Researcher: The target is an acylphosphatase from Rhizobium, possibly just one domain of it. The binder is an antibody Fv that sits across a helix and the neighbouring strands.

Target sequence: MTQRCERMVIDGALDSAALLPWVERHARKLGLEQTVCQADATRLILELTGPEELIDAMEIGCLLGPIDVWVDAIERSVKHG

Starting Fv: VH: QVQLQESGPGLVKPSETLSLTCSISGVSVSSHRWSWIRQSPGKGLEWIGYINRYETAYYNPSLKSRLTISVDTSKNQFSLKITSVTAADTAVYYCASLEHGNGIMRVYWGQGTPVTVSS VL: EIVLTQSPATLSVSPGGRASLSCRASQSVSAQFSWYQQKPGQAPRLVIYGISIRATDISPRFSGSRSGTDFNLTISRMQSGDFAVYFCQQQSGHSVTFGQGTKLEIK

The predicted pose of the binder on its target:
Amino acid sequence: MTQRCERMVIDGALDSAALLPWVERHARKLGLEQTVCQADATRLILELTGPEELIDAMEIGCLLGPIDVWVDAIERSVKHG
Amino acid sequence: QVQLQESGPGLVKPSETLSLTCSISGVSVSSHRWSWIRQSPGKGLEWIGYINRYETAYYNPSLKSRLTISVDTSKNQFSLKITSVTAADTAVYYCASLEHGNGIMRVYWGQGTPVTVSS
Amino acid sequence: EIVLTQSPATLSVSPGGRASLSCRASQSVSAQFSWYQQKPGQAPRLVIYGISIRATDISPRFSGSRSGTDFNLTISRMQSGDFAVYFCQQQSGHSVTFGQGTKLEIK
């Protein structure tokens, strides 16, 4: 099982008080280490560490997300170093 | 019950502009992401572009210099223009929408409208 | 640009059999990877999204998987309604590409 450290940039209509608690709970449920690097009404940047398959699940979870958000795009990159 | 219907001329002359409209019912044009996809005879699907809920359009890089996608909220429609068409633009054109969030993903497609580029 | 290459171009399977369709990405892609089914004269229909999640009303006979940059759609116990053309699709950021299709036909 390969451990990865990735940056996930989420763009959309993200102005919901429920979003960050949901993200934290979902990452914890998946067993991923999660850090919020940036969060505003249109952009959320996460750093995630864990197995690639679970980061995939986190991406899809964010896309389908909590009520009252719209995710327009997600971009992933492997964090170097 | 989201429904999409493409409309526009089925025949366009080379070098002219192809213009298509997608009429939307069941939801507001402001509520979804709206896409244009085409399928030429004997070829696979080709993504043309989409327009998001904020009226920002994103285009296939190979086509982008000739494309405009726009929204008309008063008519609940979105549209595609392709300038300087050639025979390579002959295809069936689909409008489609992506709805996701709240634990679900759905994709709705129009029925498709054939467009031929010929003299 | 990310290129999706499907193989084989045509796959012949007996009814009741098992089909395995391949889609290879030219580089790493995200989990925004989908499979579509298209029957003659119809628009495509979403079958699988998120690599392995079945769309609404899609039979559990359909499954999707990934190994590296290789993606597979598997259909078990083939029924008459499963013979169609299948396309893979990915989205990375705002860019969307489709594979060229695999025709799944009766052997």

What does the site offer?

Modeller: The helix presents acidic E52, D56 and E59, then hydrophobic I60, L63 and L64. I67 lies in a loop, and the strands supply D11, A13 and W70 through R76. Target residues have no prefix, while H: and L: mark the antibody's heavy and light chains, each numbered sequentially. All structures and binding effects here are computed, and none has been checked by experiment. Each design is compared with the template, the best one so far.

Researcher: What does H:N102L do, in CDR-H3?

Modeller: The asparagine lies against I67, and its backbone hydrogen-bonds to that of L64. Leucine is expected to make little difference. Both contacts survive, though H:R33 leaves W70. A backbone bond probably needs no particular side chain.

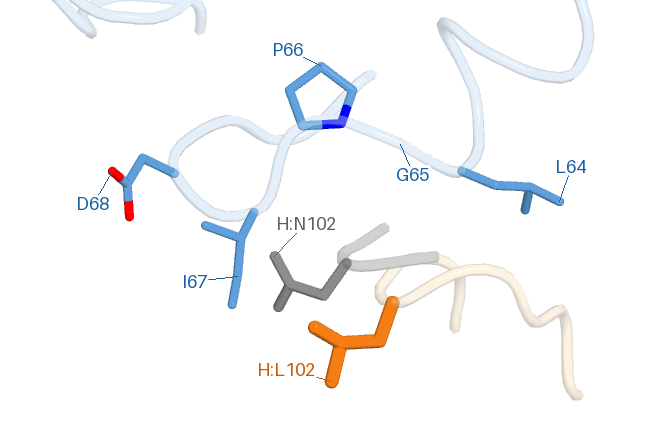
H:N102L beside target L64 and I67, with the old side chain gray, the new one orange and the target's residues blue. The close-ups each come from a single predicted structure, whose polar contacts are dashed; the text goes by what most predictions agree on, which may be fewer bonds.

Researcher: And L:G93A, in CDR-L3?

Modeller: The glycine only grazes A73, I74 and E75. The predicted effect is neutral. The new methyl rests on E75, apparently too small a gain to matter, and H:R33 again loses W70.

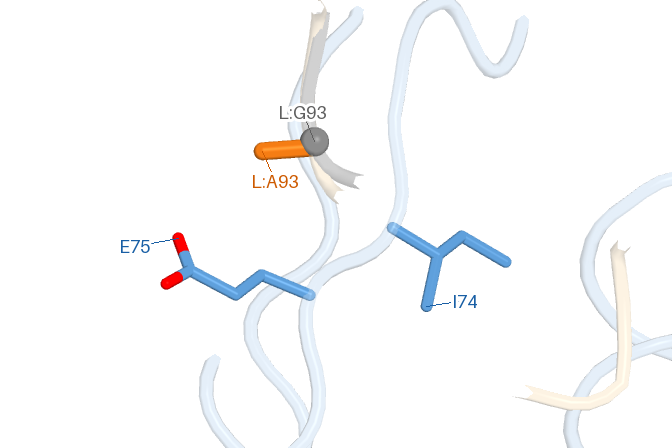
L:G93A with target I74 and E75.

Researcher: What about H:N102Y?

Modeller: This replaces the same asparagine by L64 and I67, and is expected to leave binding about level. Tyrosine makes the same contacts as asparagine and leucine, which suggests a tolerant position.

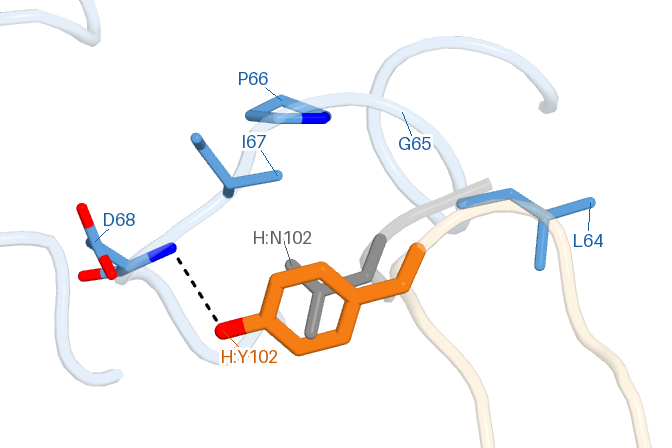
H:N102Y along the target stretch from L64 to D68.

Researcher: How does H:N52H+L:A31L fare?

Modeller: H:N52, in CDR-H2, touches and hydrogen-bonds to D72. L:A31, in CDR-L1, nestles against D56, E59 and I60, with a backbone bond to E59. The pair is expected to hurt badly. Histidine hardly reaches D72, while leucine keeps alanine's contacts. Elsewhere H:R53 loses W70, H:M105 loses L63, and L:Q32 loses its bond to E59. Added bulk may shift the fit, but this design cannot apportion the blame.

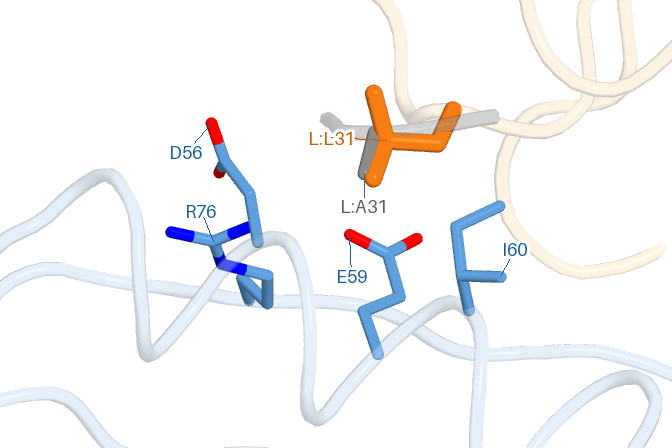
L:A31L among target D56, E59, I60 and R76.

Researcher: What about H:N52A alone?

Modeller: It removes the amide that bonds to D72, and predicted binding stays much the same. Alanine scarcely touches D72, and H:R33 comes off W70, so the asparagine's bond seems dispensable.

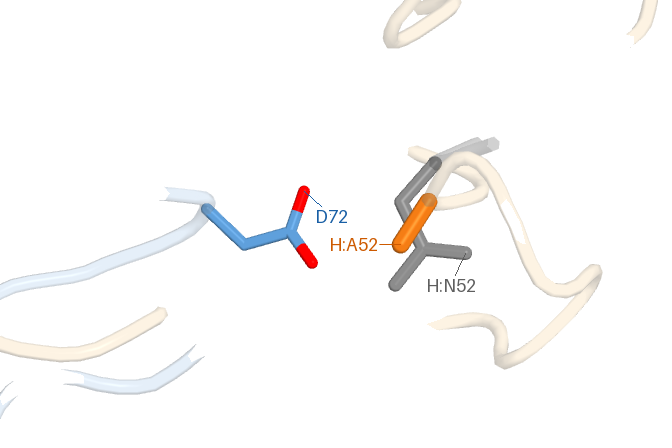
H:N52A near target D72.

Researcher: What does H:H100R do, in CDR-H3?

Modeller: The histidine contacts L63, L64, W70 and V71, and bonds to the backbones of L63 and V71. Arginine is expected to help, and this design becomes the template. It still lies on L63 and L64, but now bonds to the backbones of V71 and D72. Its long stem probably suits the leucines while its charged tip reaches the strand's carbonyls. The gain comes despite H:R33 losing W70 and H:M105 losing L63.

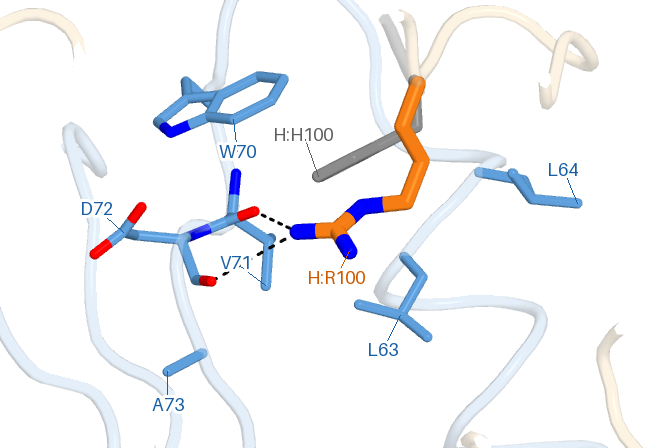
H:H100R with target L63, L64, W70, V71 and D72.

Researcher: On that template, what about L:A31V?

Modeller: The alanine sits against the helix at D56, E59 and I60. Valine is expected to hurt. It touches the same residues but loses the backbone bond to E59. L:I51 also leaves D56, and L:R66 loses its salt bridge to E52, although H:R33 and H:N102 gain bonds to the target's backbone. A branched side chain may nudge the light chain off the helix.

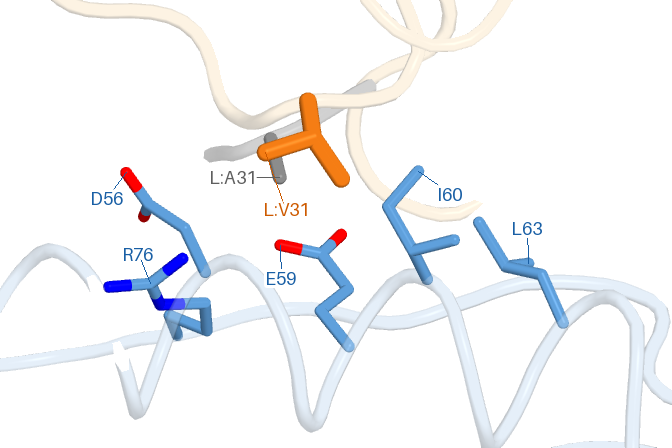
L:A31V with target D56, E59, I60 and L63.

Researcher: And H:N52G?

Modeller: This strips away the side chain that bonds to D72, with no appreciable change predicted. Glycine makes little contact, H:R33 bonds to the D72 backbone, H:M105 meets L64, and L:I51 leaves D56. As with alanine, a small residue seems sufficient.

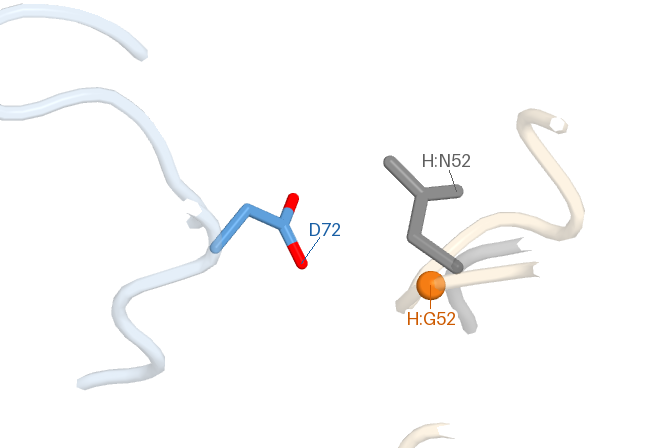
H:N52G near target D72.

Researcher: What happens with H:R53T+L:S28D?

Modeller: H:R53 rests on W70, and L:S28 just brushes R4. Together the mutations are expected to hurt. Threonine largely loses W70, and aspartate gets no real hold on R4. L:I51 leaves D56, while new contacts form from H:R33 to D72, H:Y54 to T42 and L:H94 to D11. Uncovering W70 could be the cost, but neither mutation is isolated.

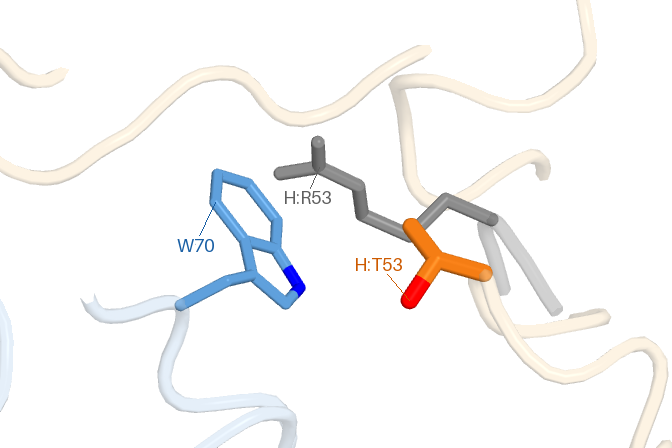
H:R53T next to target W70.

Researcher: What about H:N52K?

Modeller: It puts a positive charge in place of the asparagine bonded to D72. The mutation is expected to hurt, even though lysine forms a salt bridge with D72. L:I51 loses D56, but that also happens harmlessly with glycine here, so the contacts don't explain the result. Since alanine and glycine are tolerated, lysine may simply be too large.

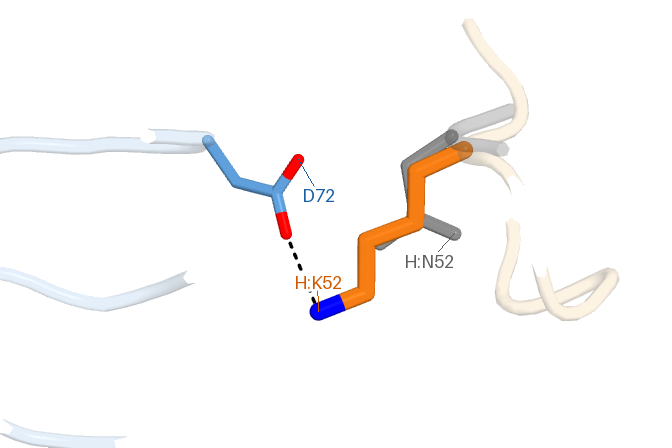
H:N52K with target D72.

Researcher: And L:S92Y, in CDR-L3?

Modeller: The serine makes only glancing contact with I74 and E75. Tyrosine is expected to help, and joins H:H100R in the template. It lies against E75 and bonds to the R76 backbone, probably reaching strand surface that serine cannot. L:Q91 and L:H94 gain bonds to D72 and H:R33 regains W70, while L:Q32 gives up its bonds to E59 and I74.

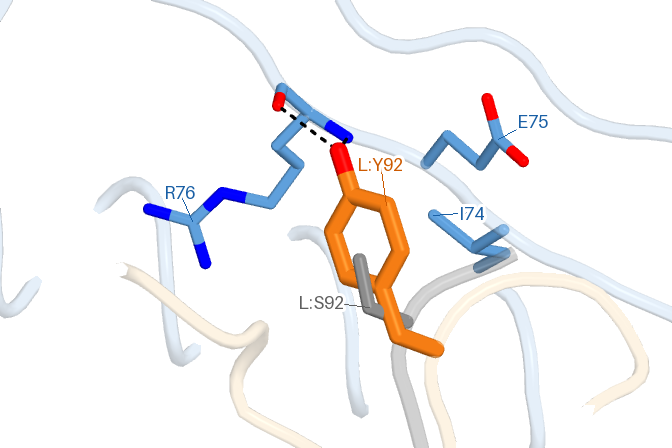
L:S92Y alongside target I74, E75 and R76.

Researcher: What does L:A31S do?

Modeller: It adds a hydroxyl to the alanine tucked against D56, E59 and I60, and is expected to hurt. Serine keeps the backbone bond and adds a side-chain bond to E59, but packs against only D56 and I60. L:I51 leaves D56, and L:R66 moves away from the like-charged R76. Taken with valine, this suggests a snug spot that suits a plain methyl.

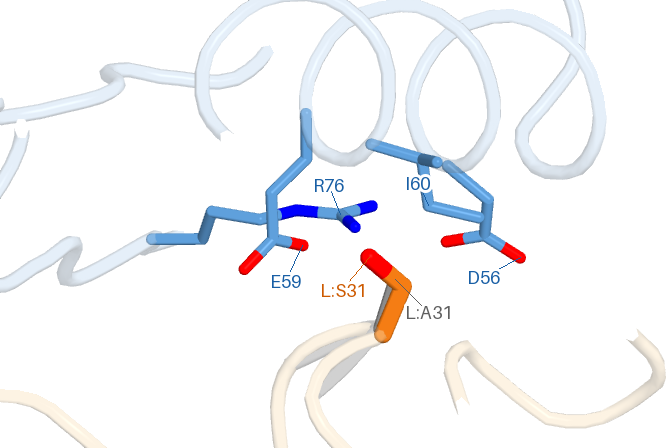
L:A31S among target D56, E59, I60 and R76.

Researcher: How about H:Y58V, in CDR-H2?

Modeller: The tyrosine only skims D72. Valine is expected to neither help nor hurt. It has no lasting target contact, H:M105 gains L64, and L:H94 loses its bond to D72. The ring seems to contribute little in this template.

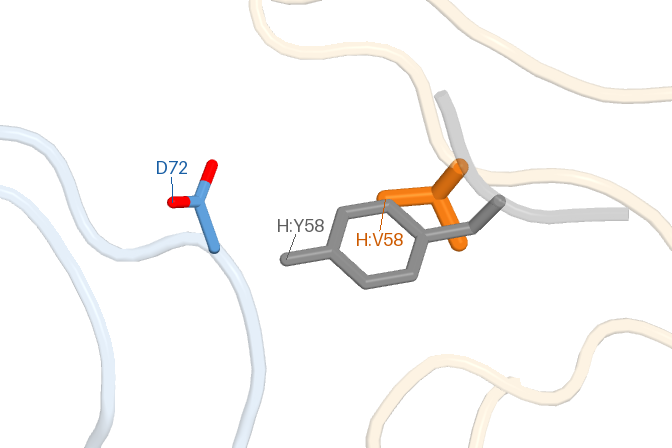
H:Y58V near target D72.

Researcher: And H:I104L, in CDR-H3?

Modeller: The isoleucine is at the fringe of L64. The prediction is essentially unchanged. Leucine is just as peripheral, and the loss of L:H94's bond to D72 again appears to cost little.

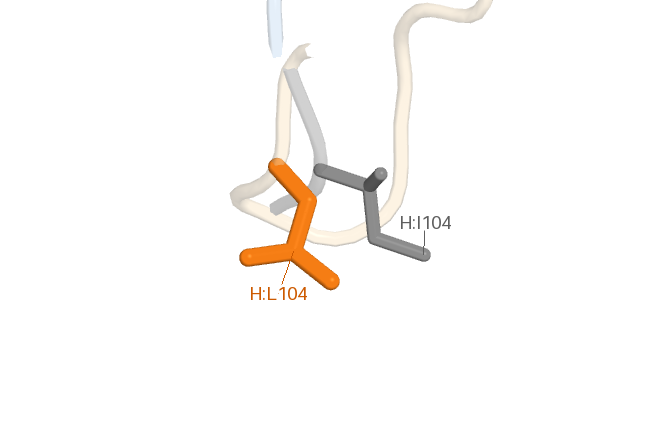
H:I104L, with no target residue near enough to be drawn.

Researcher: What about L:Y92T?

Modeller: The tyrosine lies on E75 and bonds to the R76 backbone. Threonine is expected to hurt. It keeps E75 but loses R76, even as L:Q32 recovers its bonds to E59 and I74 and L:H94 bonds to D11. Like serine, it is probably too short to do tyrosine's job.

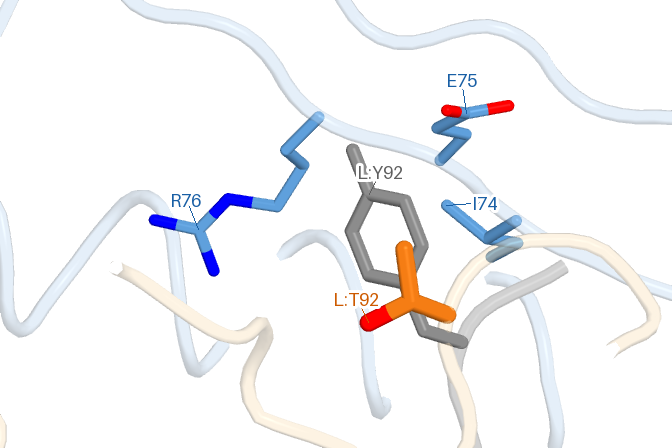
L:Y92T alongside target I74, E75 and R76.

Researcher: How does L:S30G+L:H94Y fare?

Modeller: L:S30 hydrogen-bonds to E59, while L:H94 bonds to D72 and touches D72 and A73. The pair is expected to help, and both enter the template. Glycine gives up the E59 bond. Tyrosine stays on A73 and bonds to D11, while H:Y50 bonds to the D72 backbone, H:Y58 settles on D72 and H:M105 meets L64. The Fv may sit better along the strands, though neither mutation can be credited separately.

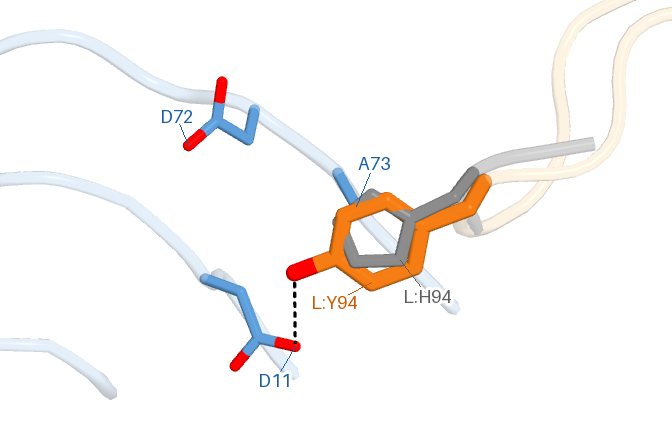
L:H94Y with target D11, D72 and A73.

Researcher: And H:R53I?

Modeller: The arginine lies against W70. Isoleucine is expected to perform about equally, so the template stands. It keeps the W70 contact, and L:Y94 gains one with D72. Nonpolar contact with the ring may matter more here than charge.

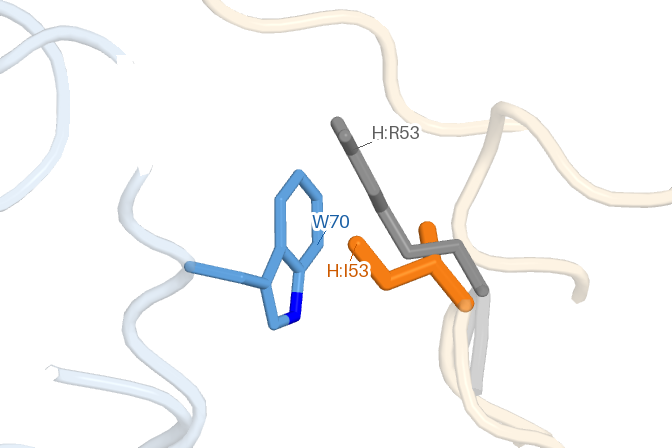
H:R53I against target W70.

Researcher: Which design is best overall?

Modeller: The one carrying H:H100R+L:S30G+L:S92Y+L:H94Y. Its predicted binding is far better than the start's, and its interface is modelled with confidence.

Final Fv: VH: QVQLQESGPGLVKPSETLSLTCSISGVSVSSHRWSWIRQSPGKGLEWIGYINRYETAYYNPSLKSRLTISVDTSKNQFSLKITSVTAADTAVYYCASLERGNGIMRVYWGQGTPVTVSS VL: EIVLTQSPATLSVSPGGRASLSCRASQSVGAQFSWYQQKPGQAPRLVIYGISIRATDISPRFSGSRSGTDFNLTISRMQSGDFAVYFCQQQYGYSVTFGQGTKLEIK

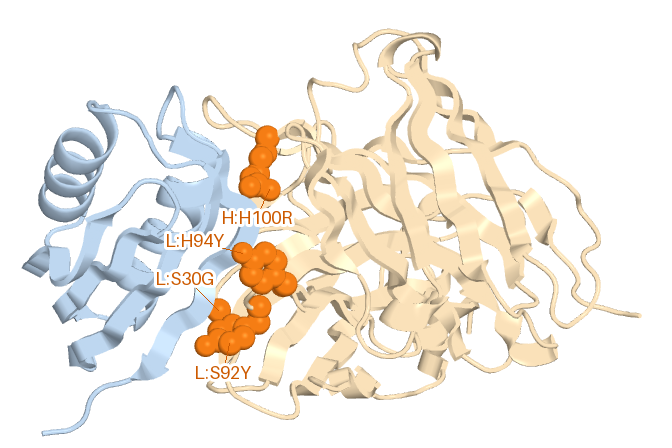
The whole final complex, with the target pale blue, the binder pale orange and the side chains that differ from the start as orange spheres.

Researcher: So what does this target want from a binder?

Modeller: The predictions favor long side chains that combine packing with hydrogen bonds to exposed target backbone. Arginine at H:100 covers L63 and L64 and reaches V71, and tyrosine at L:92 lies on E75 and reaches R76. Tyrosine at L:94, bonding to D11, is favored in combination with glycine at L:30.

On the acidic helix they favor alanine at L:31, with L:Q32 bonding to E59 and L:R66 pairing with E52 and D56, though those two are never varied. H:102 and H:103 hold L64 through their backbones, and H:102 accepts varied side chains. Arginine or isoleucine at H:53 can cover W70, and H:52 tolerates asparagine or something smaller.

They argue against a larger or polar residue at L:31, a short one at L:92, and lysine at H:52. On this acidic surface, an extra salt bridge or hydrogen bond does not by itself improve predicted binding.